Side-chain changes in a minibinder against a nuclear transport factor 2 family protein

The target is a nuclear transport factor 2 family protein from Pseudomonadota.

Target sequence: MNVQDHTAIAELAQTYFDALYEGDAAKFEAIFHADGYLHSNGGNAYAHMDVPTYLNVVRNREAPAARGEARADEVLGISFLSPTLAILTTREVFLPKLFTDVLVVVKFGDDWKIVSKAWDFTMIDQK

Starting minibinder: GKKPFRAWYDIKQFTKEQREELADIILEKAGIKSDKRREALLKVLNKYGELSDGIKVIMRISSEDGKLTAEVREEDLKTGERKEETVKID

Structure prediction before any mutation:
């Protein structure tokens, strides 16, 4: 693991949290590979979508920032599996849900992009 | 430059030499040119980077208006016990 690649993932994690909180599709587009895919069976409801579809979901939903939600973002871990493959695990609040995400991040040239996201959640009440 | 900067580090993954390099990268991104502050930052990185193998550490480094802080979460992998603290890097 080299320091520059770890720093890139470290910053990507903050951009990811900001994009979620702000509802910023442009930030998501900057960090997701265009051919990326998202999956979940959270709440026993299977969901899958490509990145273009996800960007439209982001554009059409109300952002936590617009609701004045308090932030509770957390990186659970960063694991380098090879020089070009990493796993980023996160936890964040997007009310009424507390999400746990697995992000597969791959290096393309000098850039790291999320190629896959899977998530689960628990329900939290308020606010 | 005084750009807001925030990043999340799994600090235990760095060697001592890599923490030196990391400190330089953080200071550059924060726009800080101070040997005293580099020493202070490196002391924090080493303290948490050198915790025993059974302790996981995630550290968020934040810079705003020349002020650096580290939000540190430790987890004991055997017990699941967590500790959190915030350190100002002067």
């Amino acid at each position: 693991m080299n320091v520059q690649d770890h720093t890139a993932i470290a910053e990507l994690a903050q951009t990811y949290f900001d994009a979620l909180y702000e509802g910023d599709a442009a930030k998501f587009e900057a960090i997701f590979h265009a051919d990326g895919y998202l999956h979940s069976n959270g709440g026993n409801a299977y969901a899958h979508m490509d990145v273009p579809t996800y960007l439209n979901v982001v554009r059409n939903r109300e952002a936590p920032a617009a609701r004045g939600e308090a932030r509770a973002d957390e990186v659970l871990g960063i694991s380098f599996l090879s020089p070009t493959l990493a796993i980023l695990t996160t936890r964040e609040v997007f009310l009424p849900k507390l999400f746990t995400d697995v992000l597969v991040v791959v290096k393309f040239g000098d850039d790291w992009k999320i190629v896959s996201k899977a998530w689960d959640f628990t329900m939290i009440d308020q606010k | 430059g005084k750009k807001p900067f925030r990043a999340w580090y799994d600090i235990k993954q760095f060697t001592k030499e890599q923490r030196e390099e990391l400190a330089d990268i953080i200071l550059e991104k924060a726009g800080i040119k101070s040997d005293k502050r580099r020493e202070a930052l490196l002391k924090v990185l080493n303290k948490y980077g050198e915790l025993s193998d059974g302790i996981k550490v995630i550290m968020r480094i934040s810079s705003e208006d020349g002020k650096l802080t580290a939000e540190v979460r430790e987890e004991d992998l055997k017990t699941g016990e967590r500790k959190e603290e915030t350190v100002k890097i002067d």

All structures and effects on binding described here are computed by a prediction model, not measured.

The first variant combines R6K and K56Q, and computed binding goes up. On the binder's first strand, lysine rests against target Q14 as arginine did, and on the second, glutamine keeps the hydrogen bond to the target's L76 backbone. The gains lie elsewhere: binder R60 now hydrogen bonds to target Q14, and binder R73 trades packing against target E74 for a hydrogen bond to the target's V75 backbone. These may explain the improvement, though neither change can be credited alone. This variant becomes the parent.

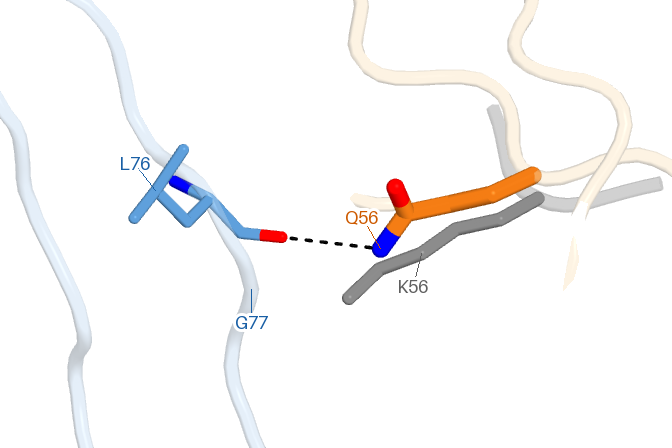
K56Q beside target L76 and G77, with the old side chain in gray, the new one in orange and target residues in blue. Dashes in these pictures mark polar contacts in a single prediction; the description keeps to bonds found in a majority of the models.

R60Y, on the second strand, is predicted to impair binding. Arginine's hydrogen bond to target Q14 gives way to a glancing contact, and binder W8 loses its backbone hydrogen bond to target A10 and its packing against target A13. A long, flexible donor seems to suit this spot, and replacing it may unsettle the neighboring strand.

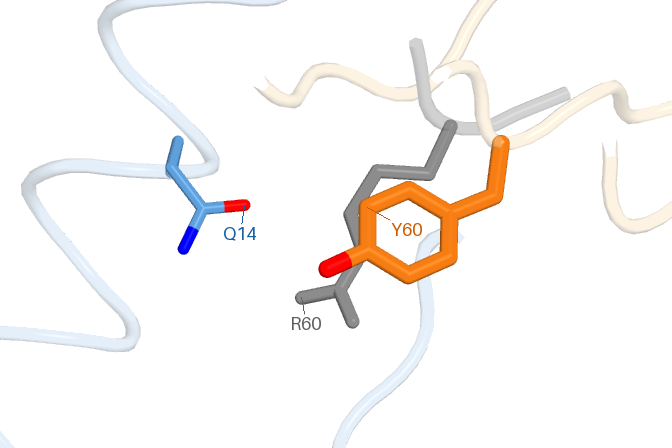
R60Y with target Q14.

With D10Y and K29A together, computed binding goes down sharply. In the parent, binder D10 hydrogen bonds through its backbone to target H6, while K29, on the first helix, lies against target T7 and forms a salt bridge with target E11. The model cannot place the variant reliably, so its contacts are unknown. A bulky ring at 10, the missing charge at 29, or both could be responsible.

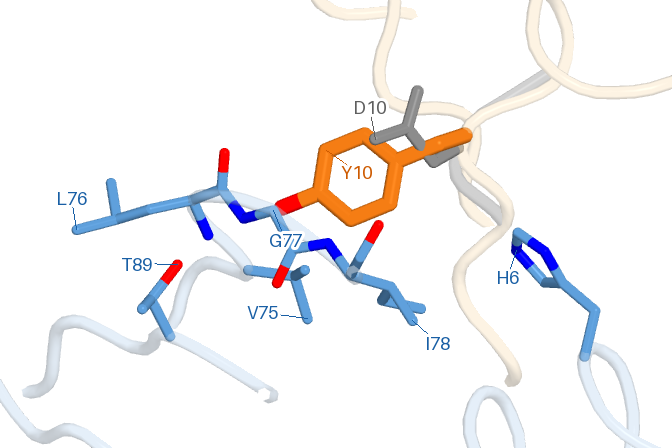
D10Y, with the variant laid onto the parent's pose, near target H6, L76, G77 and I78.

A7S is predicted to be harmful. The binder's alanine, on the first strand, fits against target A10 and E11, whereas serine only grazes them. Next door, binder W8 loses its backbone hydrogen bond and its packing against target A13 and Q14. A hydroxyl with no partner is probably a poor exchange for a snug methyl group.

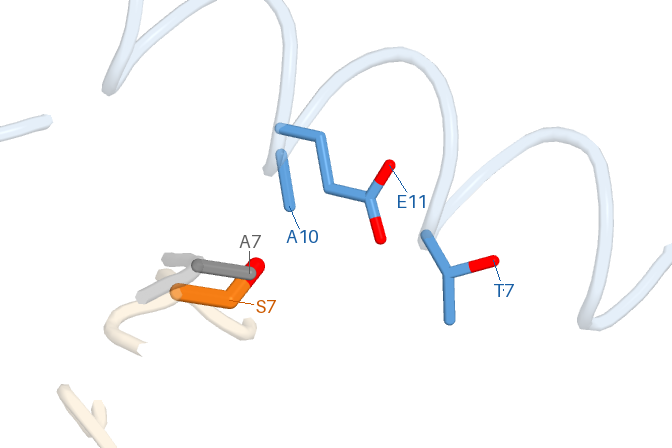
A7S near target T7, A10 and E11.

E39K leaves computed binding about where it was. Neither side chain at this position on the binder's second helix makes a lasting contact with the target, which likely explains why reversing the charge is tolerated. The parent is kept.

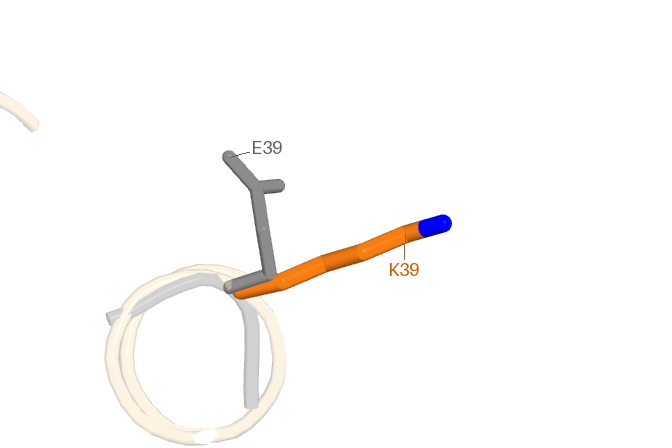
E39K, with no target residue close enough to be drawn.

The predicted effect of E21R with R82K is negative. On the first helix, arginine leans on target V3 just as glutamate did. On the fourth strand, lysine loses the salt bridge that R82 made with target E74 but remains near the like charge of target R91, and binder R73 loses its bond to the target's V75 backbone. Keeping a repulsion while giving up an attraction is a plausible cause, though E21R may contribute.

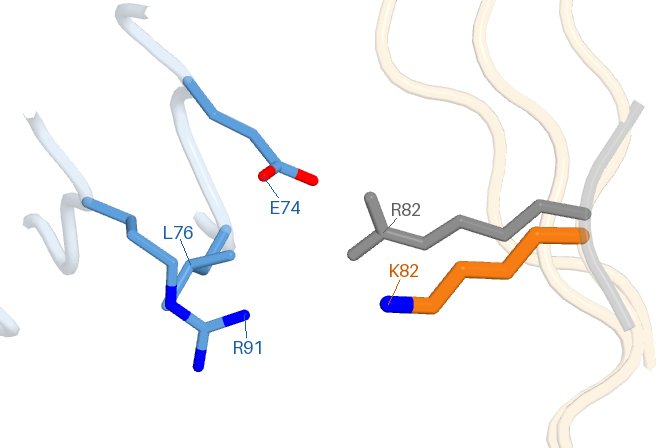
R82K among target E74, L76 and R91.

A variant carrying F14Y and Q18V is less likely to bind, by the model. Binder F14, in the loop after the first strand, nestles among target M1, V3 and H6; tyrosine retains only H6. On the first helix, valine cannot reproduce Q18's hydrogen bond to the target's M1 backbone and merely brushes target V3 and H6. Together they appear to loosen the hold on the target's N-terminus.

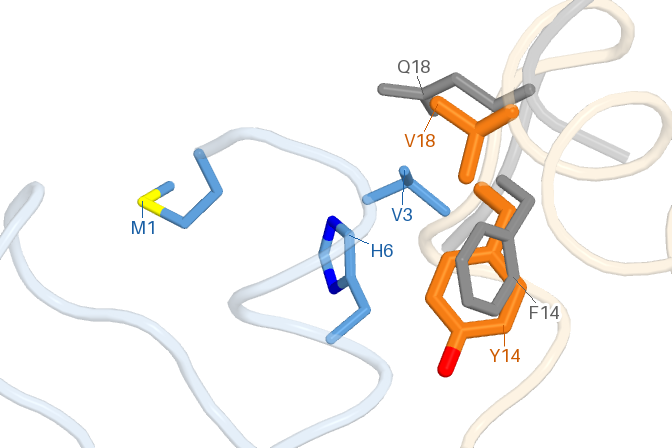
F14Y and Q18V with target M1, V3 and H6.

Q13H is predicted to be harmless, but is not adopted. Like glutamine, histidine in this binder loop lies against target H6 and hydrogen bonds to the target's I78 backbone. A hydrogen bond to H6 is lost, while binder D10 gains one to the I78 backbone. Both side chains can donate a hydrogen bond, which may be what matters here.

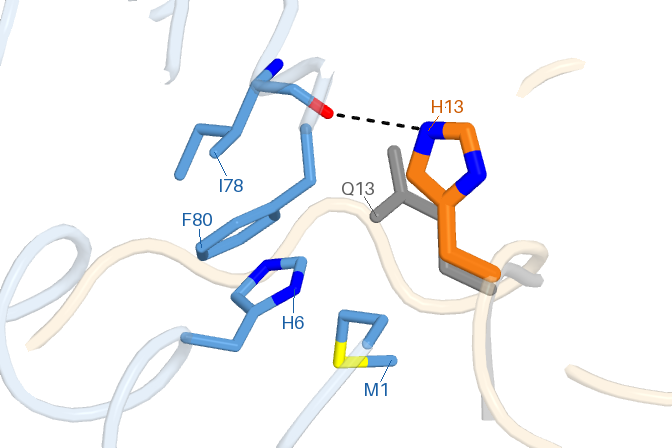
Q13H near target M1, H6, I78 and F80.

Pairing D10E with R73P is predicted to impair binding severely. Glutamate keeps the backbone bond to target H6 and adds a hydrogen bond to the target's I78 backbone. Proline, however, gives up R73's salt bridge with target E74 and its bond to the target's V75 backbone, and binder W8 loses its backbone bond too. Lacking an amide hydrogen, proline may distort the binder's third strand, although D10E cannot be cleared.

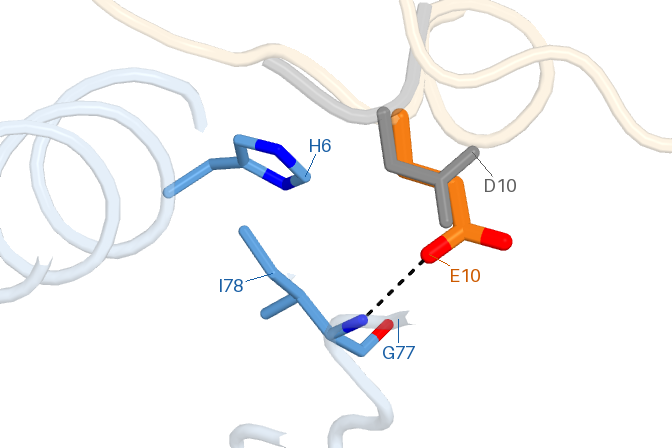
D10E beside target H6, G77 and I78.

K6A with R73N has essentially no predicted effect, and the parent stays. Alanine still touches target Q14, so a long side chain seems unnecessary at binder position 6. Asparagine loses R73's links to target E74 and V75. Unless K6A is compensating, those links are dispensable, and their loss alone would not explain the previous variant.

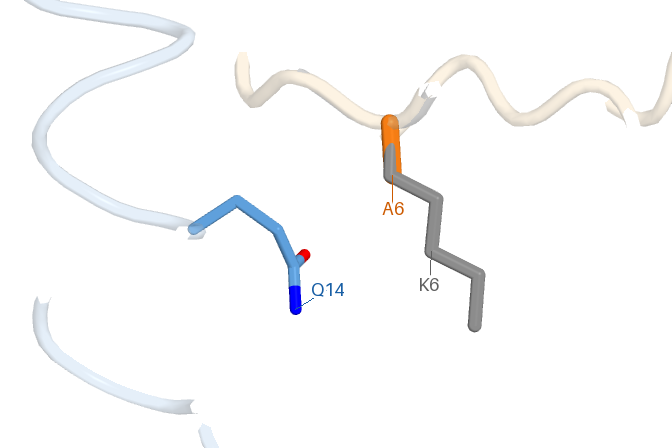
K6A next to target Q14.

A7T with Y9I is also predicted to be neutral and is set aside. Threonine only skims target A10, and isoleucine exchanges the tyrosine's packing against target T7 and A10 for a faint contact with target H6. Binder W8 again loses its backbone bond. New contacts, from binder D10, Q13 and I58 to target I78, M1 and L76 respectively, may offset these losses.

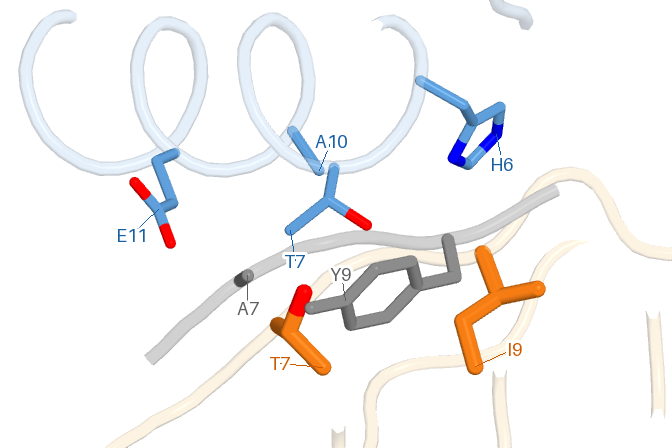
Y9I and A7T facing target H6, T7, A10 and E11.

With R82Y, computed binding goes down. Tyrosine finds no stable partner in place of the salt bridge to target E74, and binder E84 now sits near that same negative charge. Made alone, this change suggests that arginine's attraction to E74 outweighs its closeness to target R91.

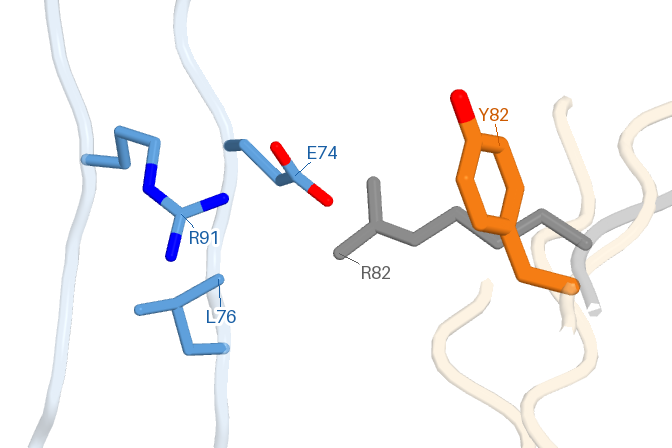
R82Y with target E74, L76 and R91.

I25V, on the first helix, is predicted to improve binding. Isoleucine touches target V3, Q4 and T7, and valine keeps V3 and T7. Binder Y9 gains a hydrogen bond to target T7, while binder Q13 loses one to target H6. The helix may settle a little differently, but the contacts do not clearly explain the gain. This is the new parent.

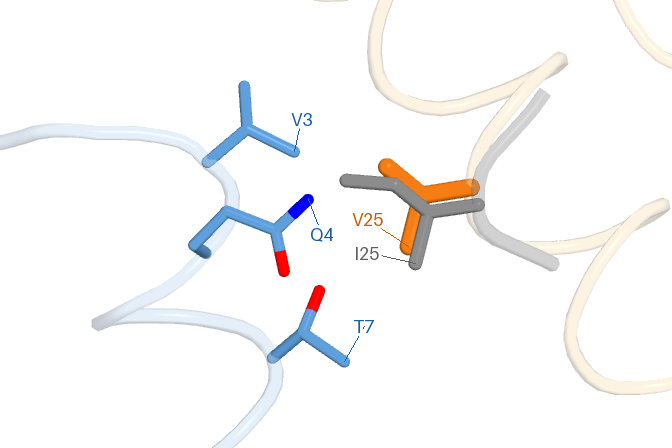
I25V against target V3, Q4 and T7.

Q56M makes little difference to computed binding and is not kept. Methionine gives up the glutamine's hydrogen bond to the target's L76 backbone and only brushes that residue, so the bond seems to contribute little.

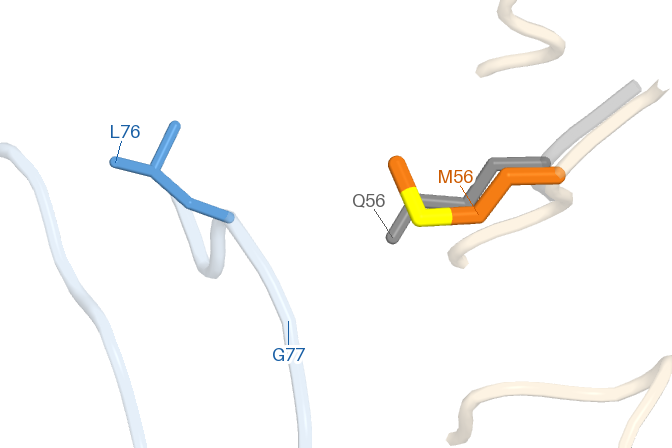
Q56M beside target L76 and G77.

R82L is predicted to be harmful. Leucine loses the salt bridge with target E74 and makes no lasting contact of its own. Lysine, tyrosine and leucine have all lacked this bridge, which points to arginine's reach and charge as the useful features.

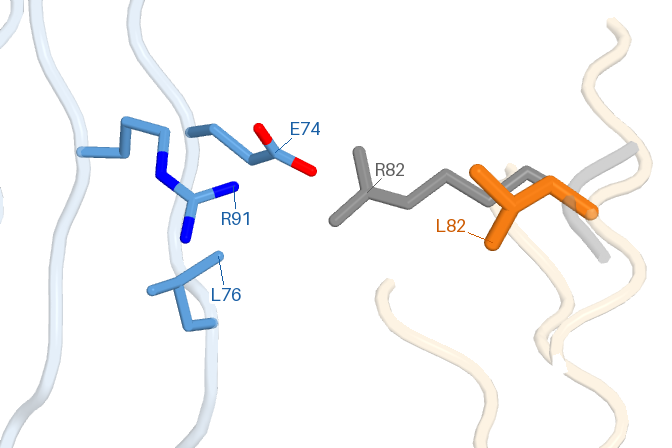
R82L near target E74, L76 and R91.

K6R with Q13E gives a variant that is less likely to bind, by the model. The restored arginine touches target Q14 as lysine did. Glutamate stays against target H6 but loses the hydrogen bond to the target's I78 backbone. Unlike glutamine and histidine, a carboxylate cannot donate to a backbone carbonyl, a reasonable explanation, although the reversal at position 6 may also cost something.

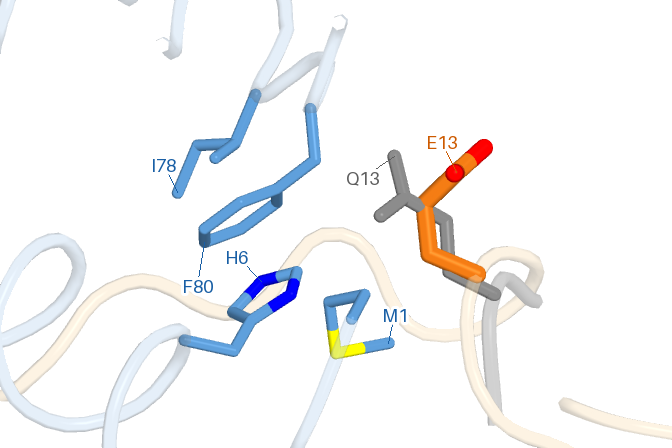
Q13E with target M1, H6, I78 and F80.

The predicted effect of R60D is strongly negative. Aspartate loses the hydrogen bond to target Q14, and the first strand seems to shift: binder F5 leaves target E11, binder A7 leaves target A10 and E11, and binder W8 picks up target G77 and I78. A short, acidic side chain appears an even poorer substitute for arginine than tyrosine was.

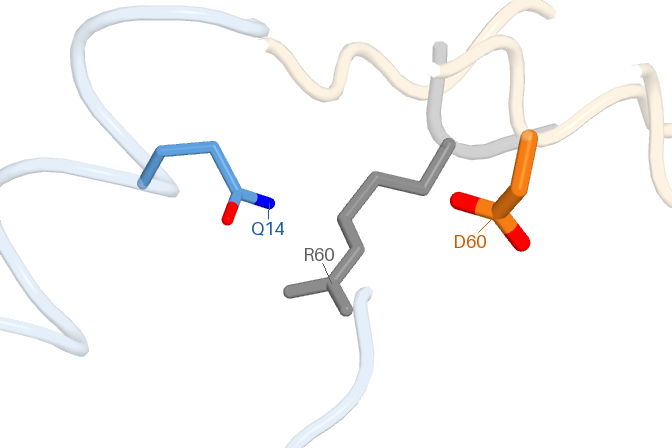
R60D with target Q14.

F5Y, on the first strand, is predicted to be helpful. The ring still lies against target E11 and now hydrogen bonds to it as well, although binder V25 loses touch with target V3. The added hydroxyl probably earns the gain by giving the carboxylate a donor without sacrificing packing. The change is carried into the parent.

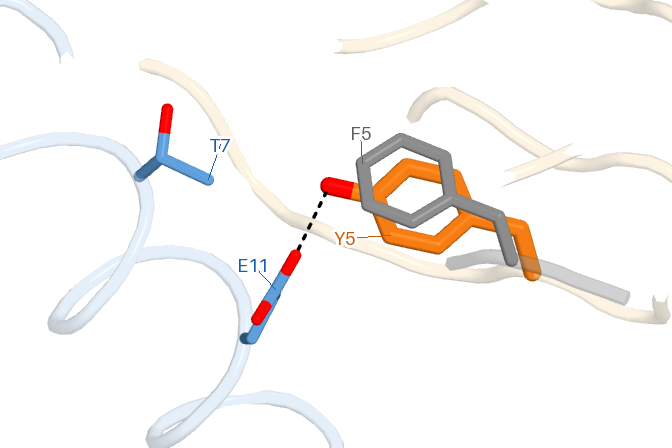
F5Y near target T7 and E11.

V25L leaves computed binding roughly unchanged, and valine is retained. Both side chains rest against target T7. Since leucine is as large as the original isoleucine, size alone is unlikely to explain the earlier gain from valine.

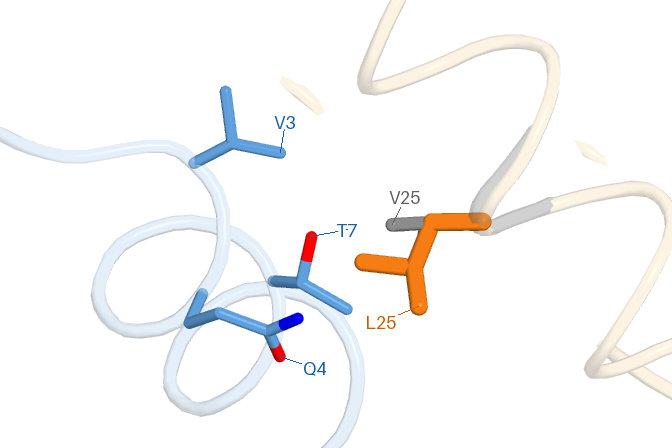
V25L beside target V3, Q4 and T7.

The best design carries F5Y, R6K, I25V and K56Q. Its computed binding is far above that of the start, and the model is confident in its interface.

Final minibinder: GKKPYKAWYDIKQFTKEQREELADVILEKAGIKSDKRREALLKVLNKYGELSDGIQVIMRISSEDGKLTAEVREEDLKTGERKEETVKID

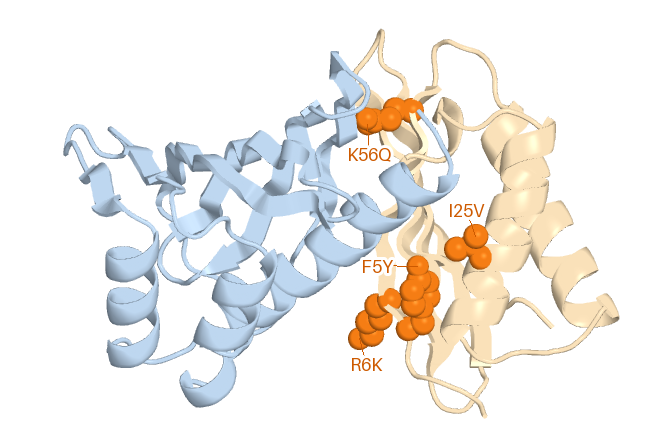
The final complex, with the target in pale blue, the binder in pale orange and the side chains that differ from the start as orange spheres.

The predictions favor a binder that lays its first strand along the target's N-terminal helix. At the center, binder W8 hydrogen bonds to target A10 and Q14 and contacts target A13, F17, D73, E74 and V75. It was never changed, so its importance is inferred from those contacts. Around it, the model prefers alanine to serine at 7, tyrosine at 5 to bond with target E11, and arginine at 60 to reach target Q14. On the other flank, it favors arginine at 82 opposite target E74.

Near the target's N-terminus, the predictions support a donor such as glutamine or histidine at binder position 13, and valine or leucine at 25. Binder F14, Q18, D10 and K29 are best retained, though each was changed only alongside another residue. Positions 39 and 56 look tolerant, as do 6 and 73 when given alanine and asparagine together. The predictions argue against tyrosine and especially aspartate at 60, uncharged side chains at 82 and, less certainly because they came in pairs, tyrosine at 10, glutamate at 13 and proline at 73.